# Fitting a minibinder to a bacterial gamma-glutamylcyclotransferase

How can a small helical protein hold on to a surface that mixes oily side chains, exposed backbone and charges? This site on a bacterial gamma-glutamylcyclotransferase presents leucine-rich strands bordered by arginines, a tryptophan and a polar loop. A binder has to cover the nonpolar parts while leaving the polar groups access to partners or water.

Target sequence: MSDSPRRLYFAYGSNLSRAQMAERCPAALPLAPYALGGHRLEFVGAGTARWGRGGVATVVPQSGSSVPGALWLLTPECEAALDHFEGIASGHYFRDEQLMQHDGNPVLIYIATAERGAANKPNRKYLDVIREGYVNWQLDTAGLDALEHYGLDEGWPPA

Starting binder, 64 residues: MSEVRRTLIAKGGPDNISFEDVMEVAEENGLSDSNKSLLEQASGRLPIEQLIELLEFLVEMAKQ

Modelled complex:
Amino acid sequence: MSDSPRRLYFAYGSNLSRAQMAERCPAALPLAPYALGGHRLEFVGAGTARWGRGGVATVVPQSGSSVPGALWLLTPECEAALDHFEGIASGHYFRDEQLMQHDGNPVLIYIATAERGAANKPNRKYLDVIREGYVNWQLDTAGLDALEHYGLDEGWPPA
Amino acid sequence: MSEVRRTLIAKGGPDNISFEDVMEVAEENGLSDSNKSLLEQASGRLPIEQLIELLEFLVEMAKQ
């Protein structure tokens, strides 16, 4: 229906999961593994209703580091759905279209806002979804396997 | 119907477009090595109709 342009999107957190994306954005096309150079993966914030106690994924500048992820092609409807799930209206994440390009064209990435909070290890439930995504895309899981995390039964909100 | 899709139909017929046809049209449209690599990688994940949609998108981007 819409005649709006499609958009390249870089996922590096739970939207790497093919199962999760099939529910959120059934029309999105999985393209290829990809990477954001000059950044490292970080987790921030106290927790969420969906994932419980623990930080959520973001990227922060770090020379010499790279964040593994994957490219998707989004329809306008998919993009609107992701904006909703990422809490753009609530100030949880913001859209960036300037850090990443493919062949000179912008790539959408969601980055946690400063209001999200300080660095904090992820919840195991959340990390398991990200790890599933890494497996879906054949990304090296060693960096995830090394991460400290809260257990499944650790409470929300945090003490 | 895009000119890309019209060309593909002429090469393989509407029901028999192949990955090789997609890559021939990519080459004919002068797509960069990075875009051809993206098509090749995505071909392992996308059925042919969706790969055609990606090709259409990449050709349109290259015009800009």

All structures and binding effects here are computed estimates, and only experiments could confirm them.

At the start, the binder's helices 3 and 4 and adjoining loops meet the target's strand residues L29 to A32, L8 and L73, its helical R18 and W137, and its loop residues R6, H102, D103 and N105. Each step makes substitutions in the reference, meaning the best design so far.

## S32N, L38Y and R45V

What do S32N, L38Y and R45V do to the starting binder?

They are predicted to destabilize the complex greatly. In the reference, S32 hydrogen-bonds to target D103, L38 rests against target L31 and H102, and R45 lies on target P30 and W137. The variant has no reliable pose, so the cause cannot be traced.

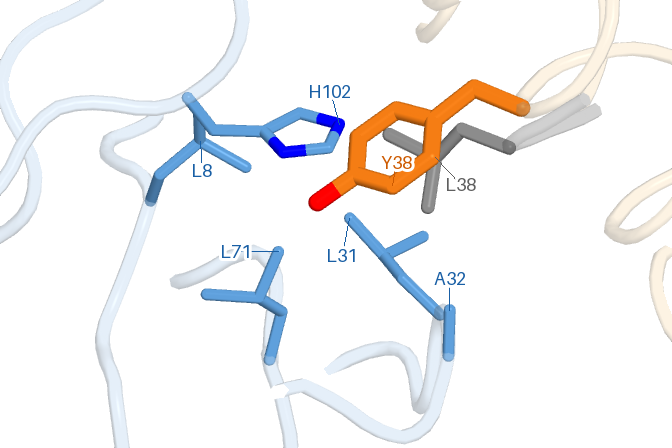
L38Y near target L31, L71 and H102, with the old side chain gray, the new one orange and target residues blue. Only one of the repeated predictions is pictured each time, with dashes for its possible hydrogen bonds; only those that persist from model to model count as bonds in the text.

## S34A, R45Y and P47N

How does the binder fare with S34A, R45Y and P47N?

It is predicted to bind more tightly. In helix 3, R45 hydrogen-bonds to the backbone of target L31 but holds a positive charge near target R18. Y45 gives up that bond and lies against target P30, L31 and W137. A34 trades serine's hydrogen bond to target D103 for simple packing, and loop position 47 makes no lasting contact either way.

Relieving repulsion while laying an aromatic ring on a nonpolar patch is a plausible explanation, though no substitution is tested alone. All three carry forward into the new reference.

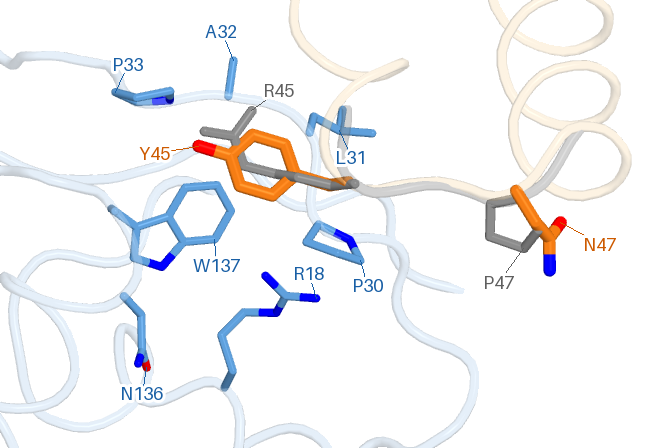
R45Y and P47N, shown with target R18, P30, L31 and W137.

## L54G

What follows from L54G in helix 4?

The variant is expected to be a much weaker binder. L54 sits against target L31, whereas glycine only grazes target L29. Removing the side chain probably leaves a hydrophobic gap, and glycine's flexibility may also loosen the helix.

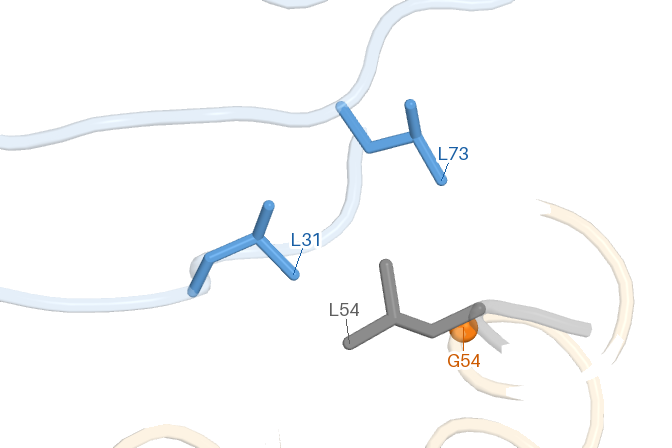
L54G beside target L31 and L73.

## L38M, A42L and M61Q

What is the effect of combining L38M, A42L and M61Q?

The complex is predicted to be strongly destabilized. In the reference, L38 and A42 both touch target L31, A42 also shares a backbone-to-backbone hydrogen bond with it, and M61 meets target N105. Leucine may be too bulky for so close an approach at 42, but no dependable pose emerges to show it.

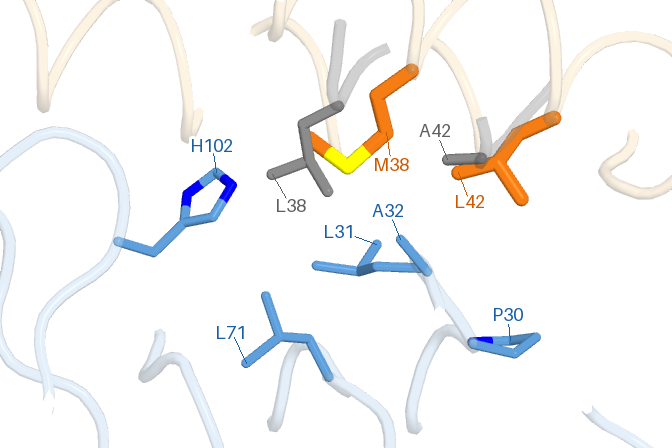
L38M and A42L with target P30, L31, A32 and H102.

## S32P, Q41S and L46M

Where do S32P, Q41S and L46M leave the design?

It is predicted to bind far more weakly. S41 keeps glutamine's contact with target A32 and adds a hydrogen bond to the backbone of target L31, while M46 covers target L29 and P30 as leucine does. Proline, however, lacks serine's hydroxyl and merely touches target D103, against which binder A34 and N35 no longer pack. A loosened hold on that loop may outweigh the new bond.

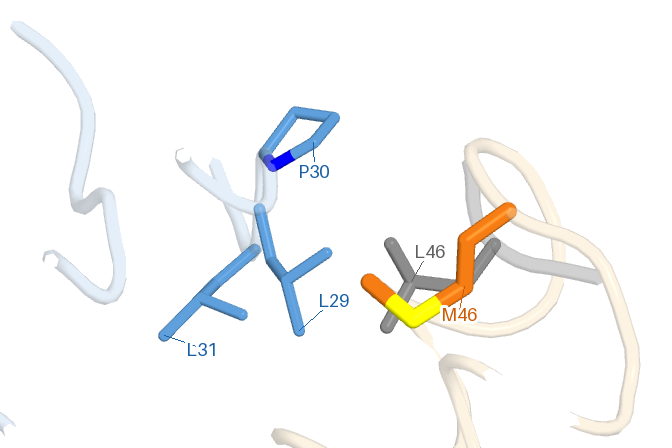
L46M next to target L29, P30 and L31.

## N35S, L54P and F57R

What happens with N35S, L54P and F57R?

This variant is expected to be a weaker binder. S35 retains the hydrogen bonds to target H102 and D103 but not asparagine's packing. P54 touches target L29, L31 and L73. Like phenylalanine, R57 meets target R6 and L73, but it leaves L8 and hydrogen-bonds to the R6 backbone.

Elsewhere, binder L38 reaches target L71 and M61 reaches target L8 and H102, while binder A34 and Q50 lose their partners. The contacts alone do not explain the decline; proline may strain helix 4, and arginine brings like charge toward target R6.

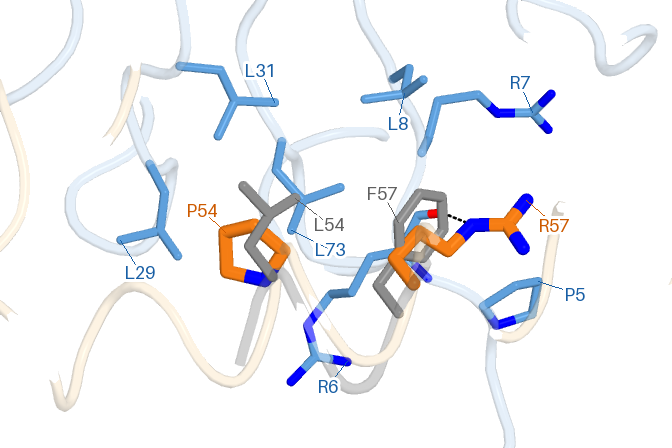
F57R and L54P among target R6, L8, L29, L31 and L73.

## A42L, L54V and F57M

How do A42L, L54V and F57M affect the complex?

They are predicted to destabilize it severely, leaving no credible pose. In the reference, A42 and L54 meet target L31, and F57 spans target R6, L8 and L73. All the replacements are nonpolar, which suggests that shape matters here as well as hydrophobicity.

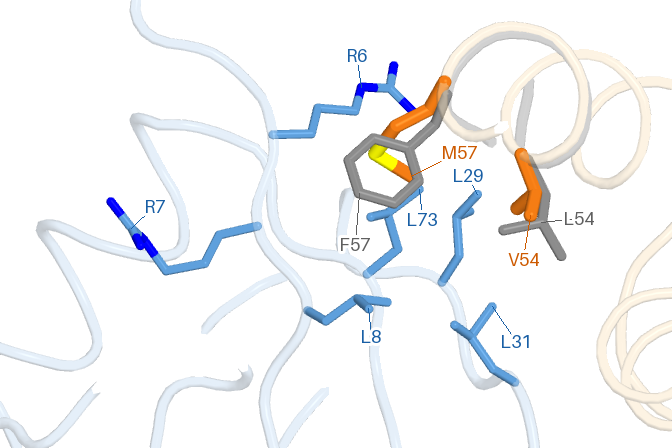
F57M and L54V near target L8, L31 and L73, with the variant laid onto the earlier design's pose.

## A42R

What does A42R do by itself?

The binder is predicted to bind much more weakly, and its placement becomes uncertain. Alanine's small methyl group lets the backbone come close enough to hydrogen-bond with target L31. A long, charged side chain probably cannot fit that space.

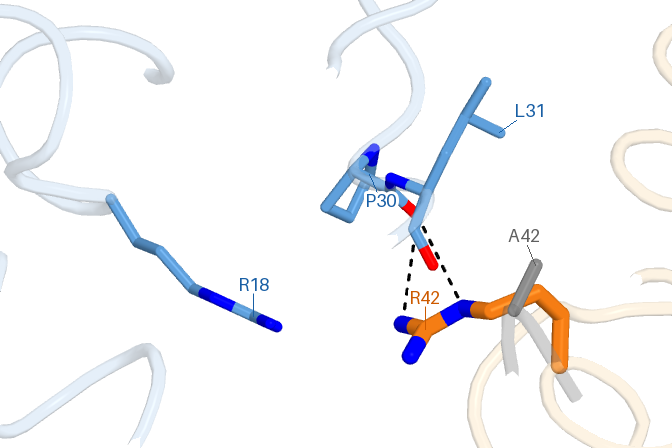
A42R with target R18, P30 and L31.

## A34P, L38I and Y45W

What comes of A34P, L38I and Y45W?

A much weaker binder is expected, and the pose shifts. P34 and I38 lose steady contact with the target. W45 leaves tyrosine's patch for another that includes target L41, F43, I130 and L147, and hydrogen-bonds to target Y134. These new contacts apparently do not make up for the original fit.

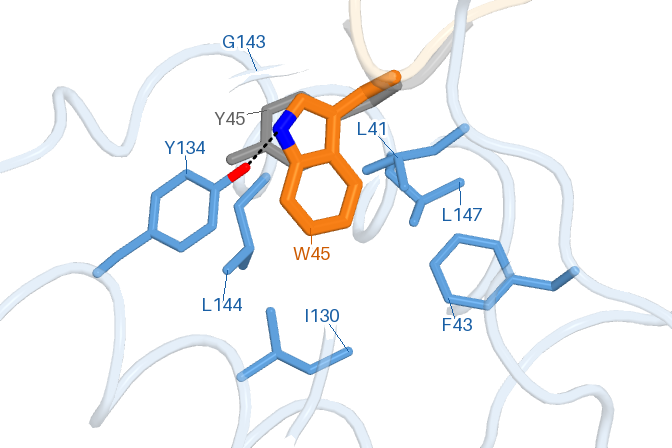
Y45W near target L41, F43, I130 and Y134, with the old binder laid onto the new pose.

## Y45F, L46S and L54Q

How does the complex respond to Y45F, L46S and L54Q?

It is predicted to become far less stable. F45 keeps target W137 but exchanges P30 and L31 for P33 and Q138, and its backbone hydrogen-bonds to target R18. S46 loses leucine's hold on target L29 and only brushes P30. Q54 touches target L31 and L73 and hydrogen-bonds to the P30 backbone.

Binder L38 and E53 gain contacts, but N35 stops packing against target D103 and A42 loses its backbone bond. Polar side chains at 46 and 54 probably suit this oily strand poorly.

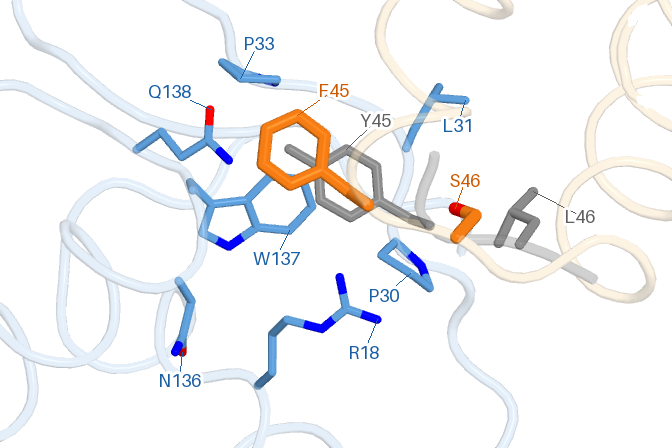
Y45F and L46S with target R18, P30, P33 and W137.

## L46Q

What is the result of L46Q in the loop between helices 3 and 4?

The design is predicted to bind much more weakly. Glutamine still touches target P30 and gains a hydrogen bond to its backbone, but it lets go of target L29, and binder Y45 slips off target L31. An exposed hydrogen bond competes with water, so it likely repays little of the lost hydrophobic packing.

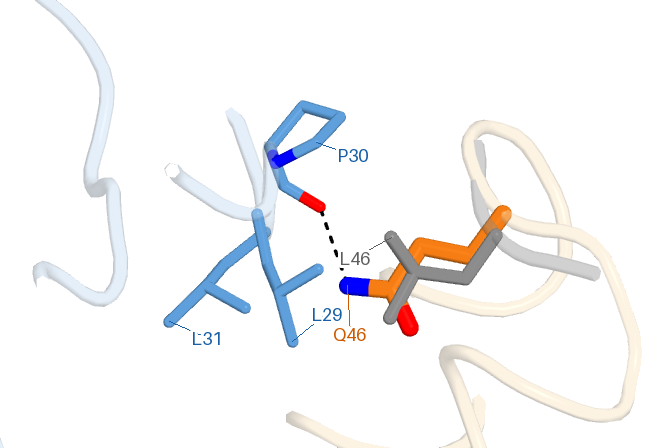
L46Q beside target L29, P30 and L31.

## S32W, A42Y and Y45W

What changes with S32W, A42Y and Y45W?

The complex is predicted to be greatly destabilized, with no trustworthy pose. Tryptophans replace the serine bonded to target D103 and the tyrosine lying on target W137. Crowding from a ring at 42 would fit the A42R result, though the effects cannot be separated.

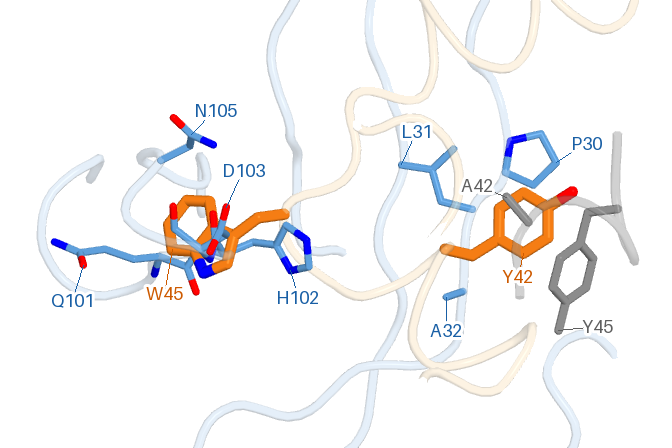
Y45W and A42Y near target P30, L31 and H102, with the variant laid onto the earlier design's pose.

## Q41R, A42G and Y45A

How do Q41R, A42G and Y45A play out in helix 3?

The variant is expected to be a far weaker binder. R41 preserves the contact with target A32, but G42 scarcely meets target L31. A45 abandons target P30, L31 and W137 and only skims R18. The loss of nonpolar surface is the likely cause.

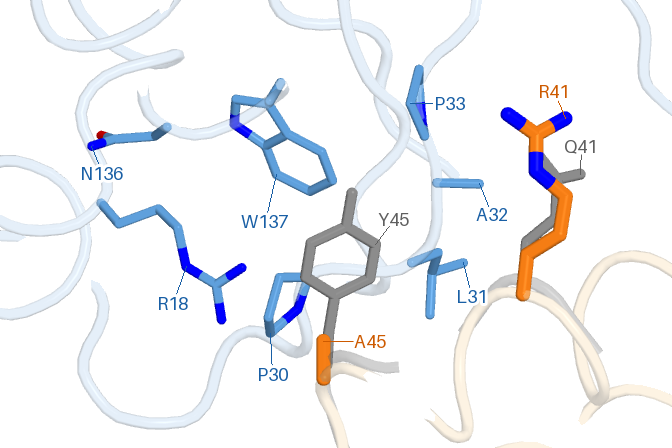
Y45A and Q41R with target R18, P30, A32 and W137.

## D21H

What does D21H do in helix 2?

The binder is predicted to bind more tightly. Neither aspartate nor histidine makes lasting contact with the target, so the contacts offer no explanation. Removing a negative charge might act through the binder's fold or overall electrostatics. H21 carries forward into the new reference.

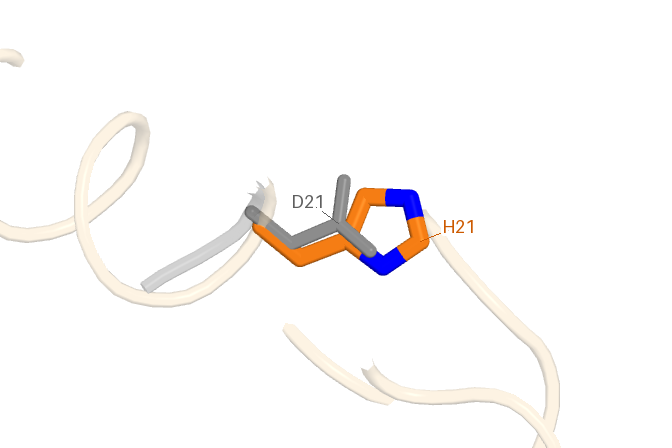
D21H, with no target residue close enough to be drawn.

## S32A, L38R and F57E

What follows from S32A, L38R and F57E?

They are predicted to destabilize the complex sharply, and no pose is convincing. Alanine removes the hydroxyl that bonds to target D103. The other substitutions put charges where the reference covers target L31, L8 and L73, which would probably be costly to bury.

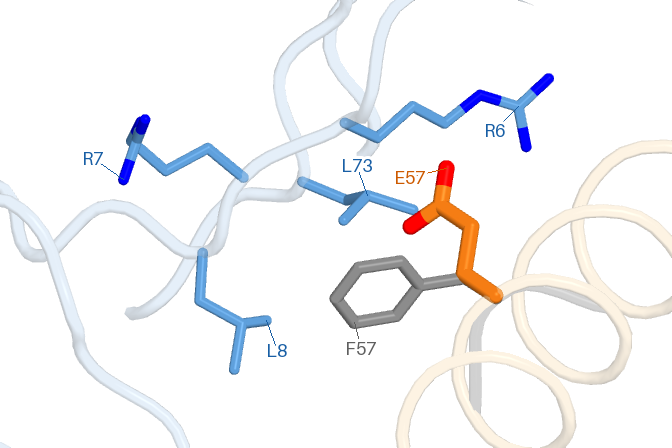
F57E near target R6, L8 and L73, with the variant laid onto the earlier design's pose.

## L54D

How does the design fare with L54D?

It is predicted to bind far more weakly and has no reliable pose. A short, charged side chain replaces the leucine that meets target L31. Together with L54G, this suggests that the position needs nonpolar bulk.

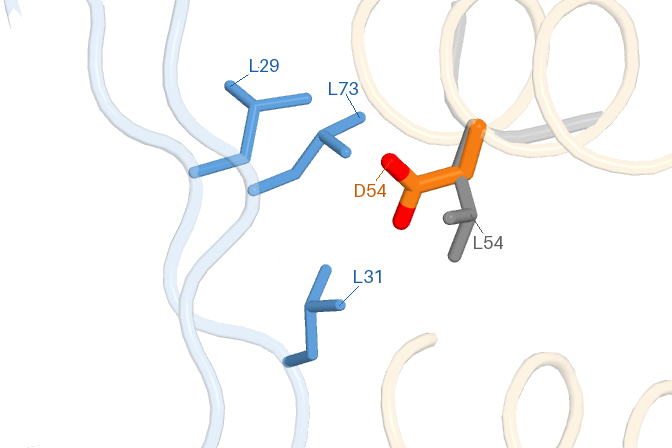
L54D near target L29, L31 and L73, with the variant laid onto the earlier design's pose.

## A42E, L46Q and F57Y

What is the effect of A42E, L46Q and F57Y?

A much weaker binder is expected, with no dependable placement. Glutamate brings bulk and charge to the close approach at target L31, and tyrosine adds a hydroxyl to the ring covering target L8 and L73. Since L46Q is already very costly alone, little can be concluded about the other two.

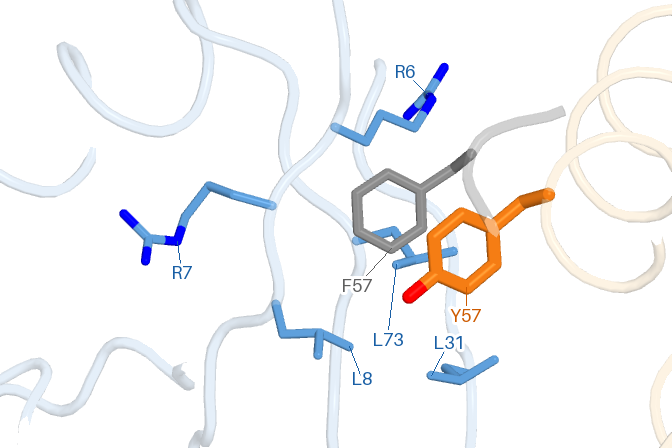
F57Y with target R6, L8, L31 and L73.

## What this target wants from a binder

The best design carries D21H, S34A, R45Y and P47N. It is predicted to bind far more tightly than the start, with a confidently modelled interface.

Final binder: MSEVRRTLIAKGGPDNISFEHVMEVAEENGLSDANKSLLEQASGYLNIEQLIELLEFLVEMAKQ

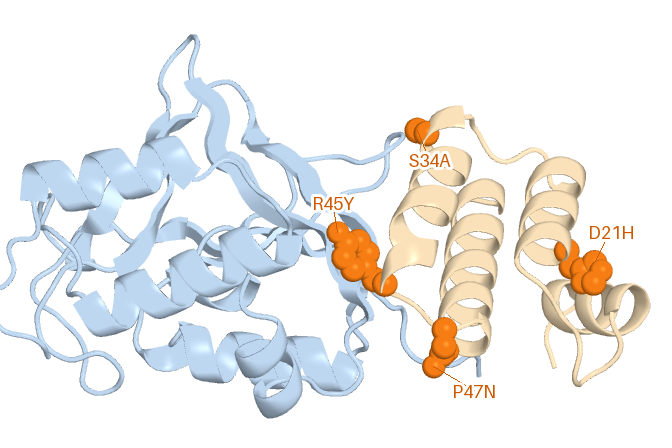
The whole final complex, with the target pale blue, the binder pale orange and the side chains that differ from the start as orange spheres.

The predictions favor close nonpolar packing around target L29, P30 and L31. That means a small alanine at binder position 42, with its backbone hydrogen bond intact, and leucines at 46 and 54. These three positions have the clearest support, from single substitutions.

Combined substitutions give softer support for an uncharged tyrosine at 45 against target P30 and W137, leucine at 38, phenylalanine at 57 over target L8 and L73, and polar S32 and N35 bonding to the loop around target D103. Away from the interface, histidine is favored over aspartate at 21.

The predictions argue against bulk at 42, against gaps or charges over the target's leucines, and against trading hydrophobic cover for an extra hydrogen bond.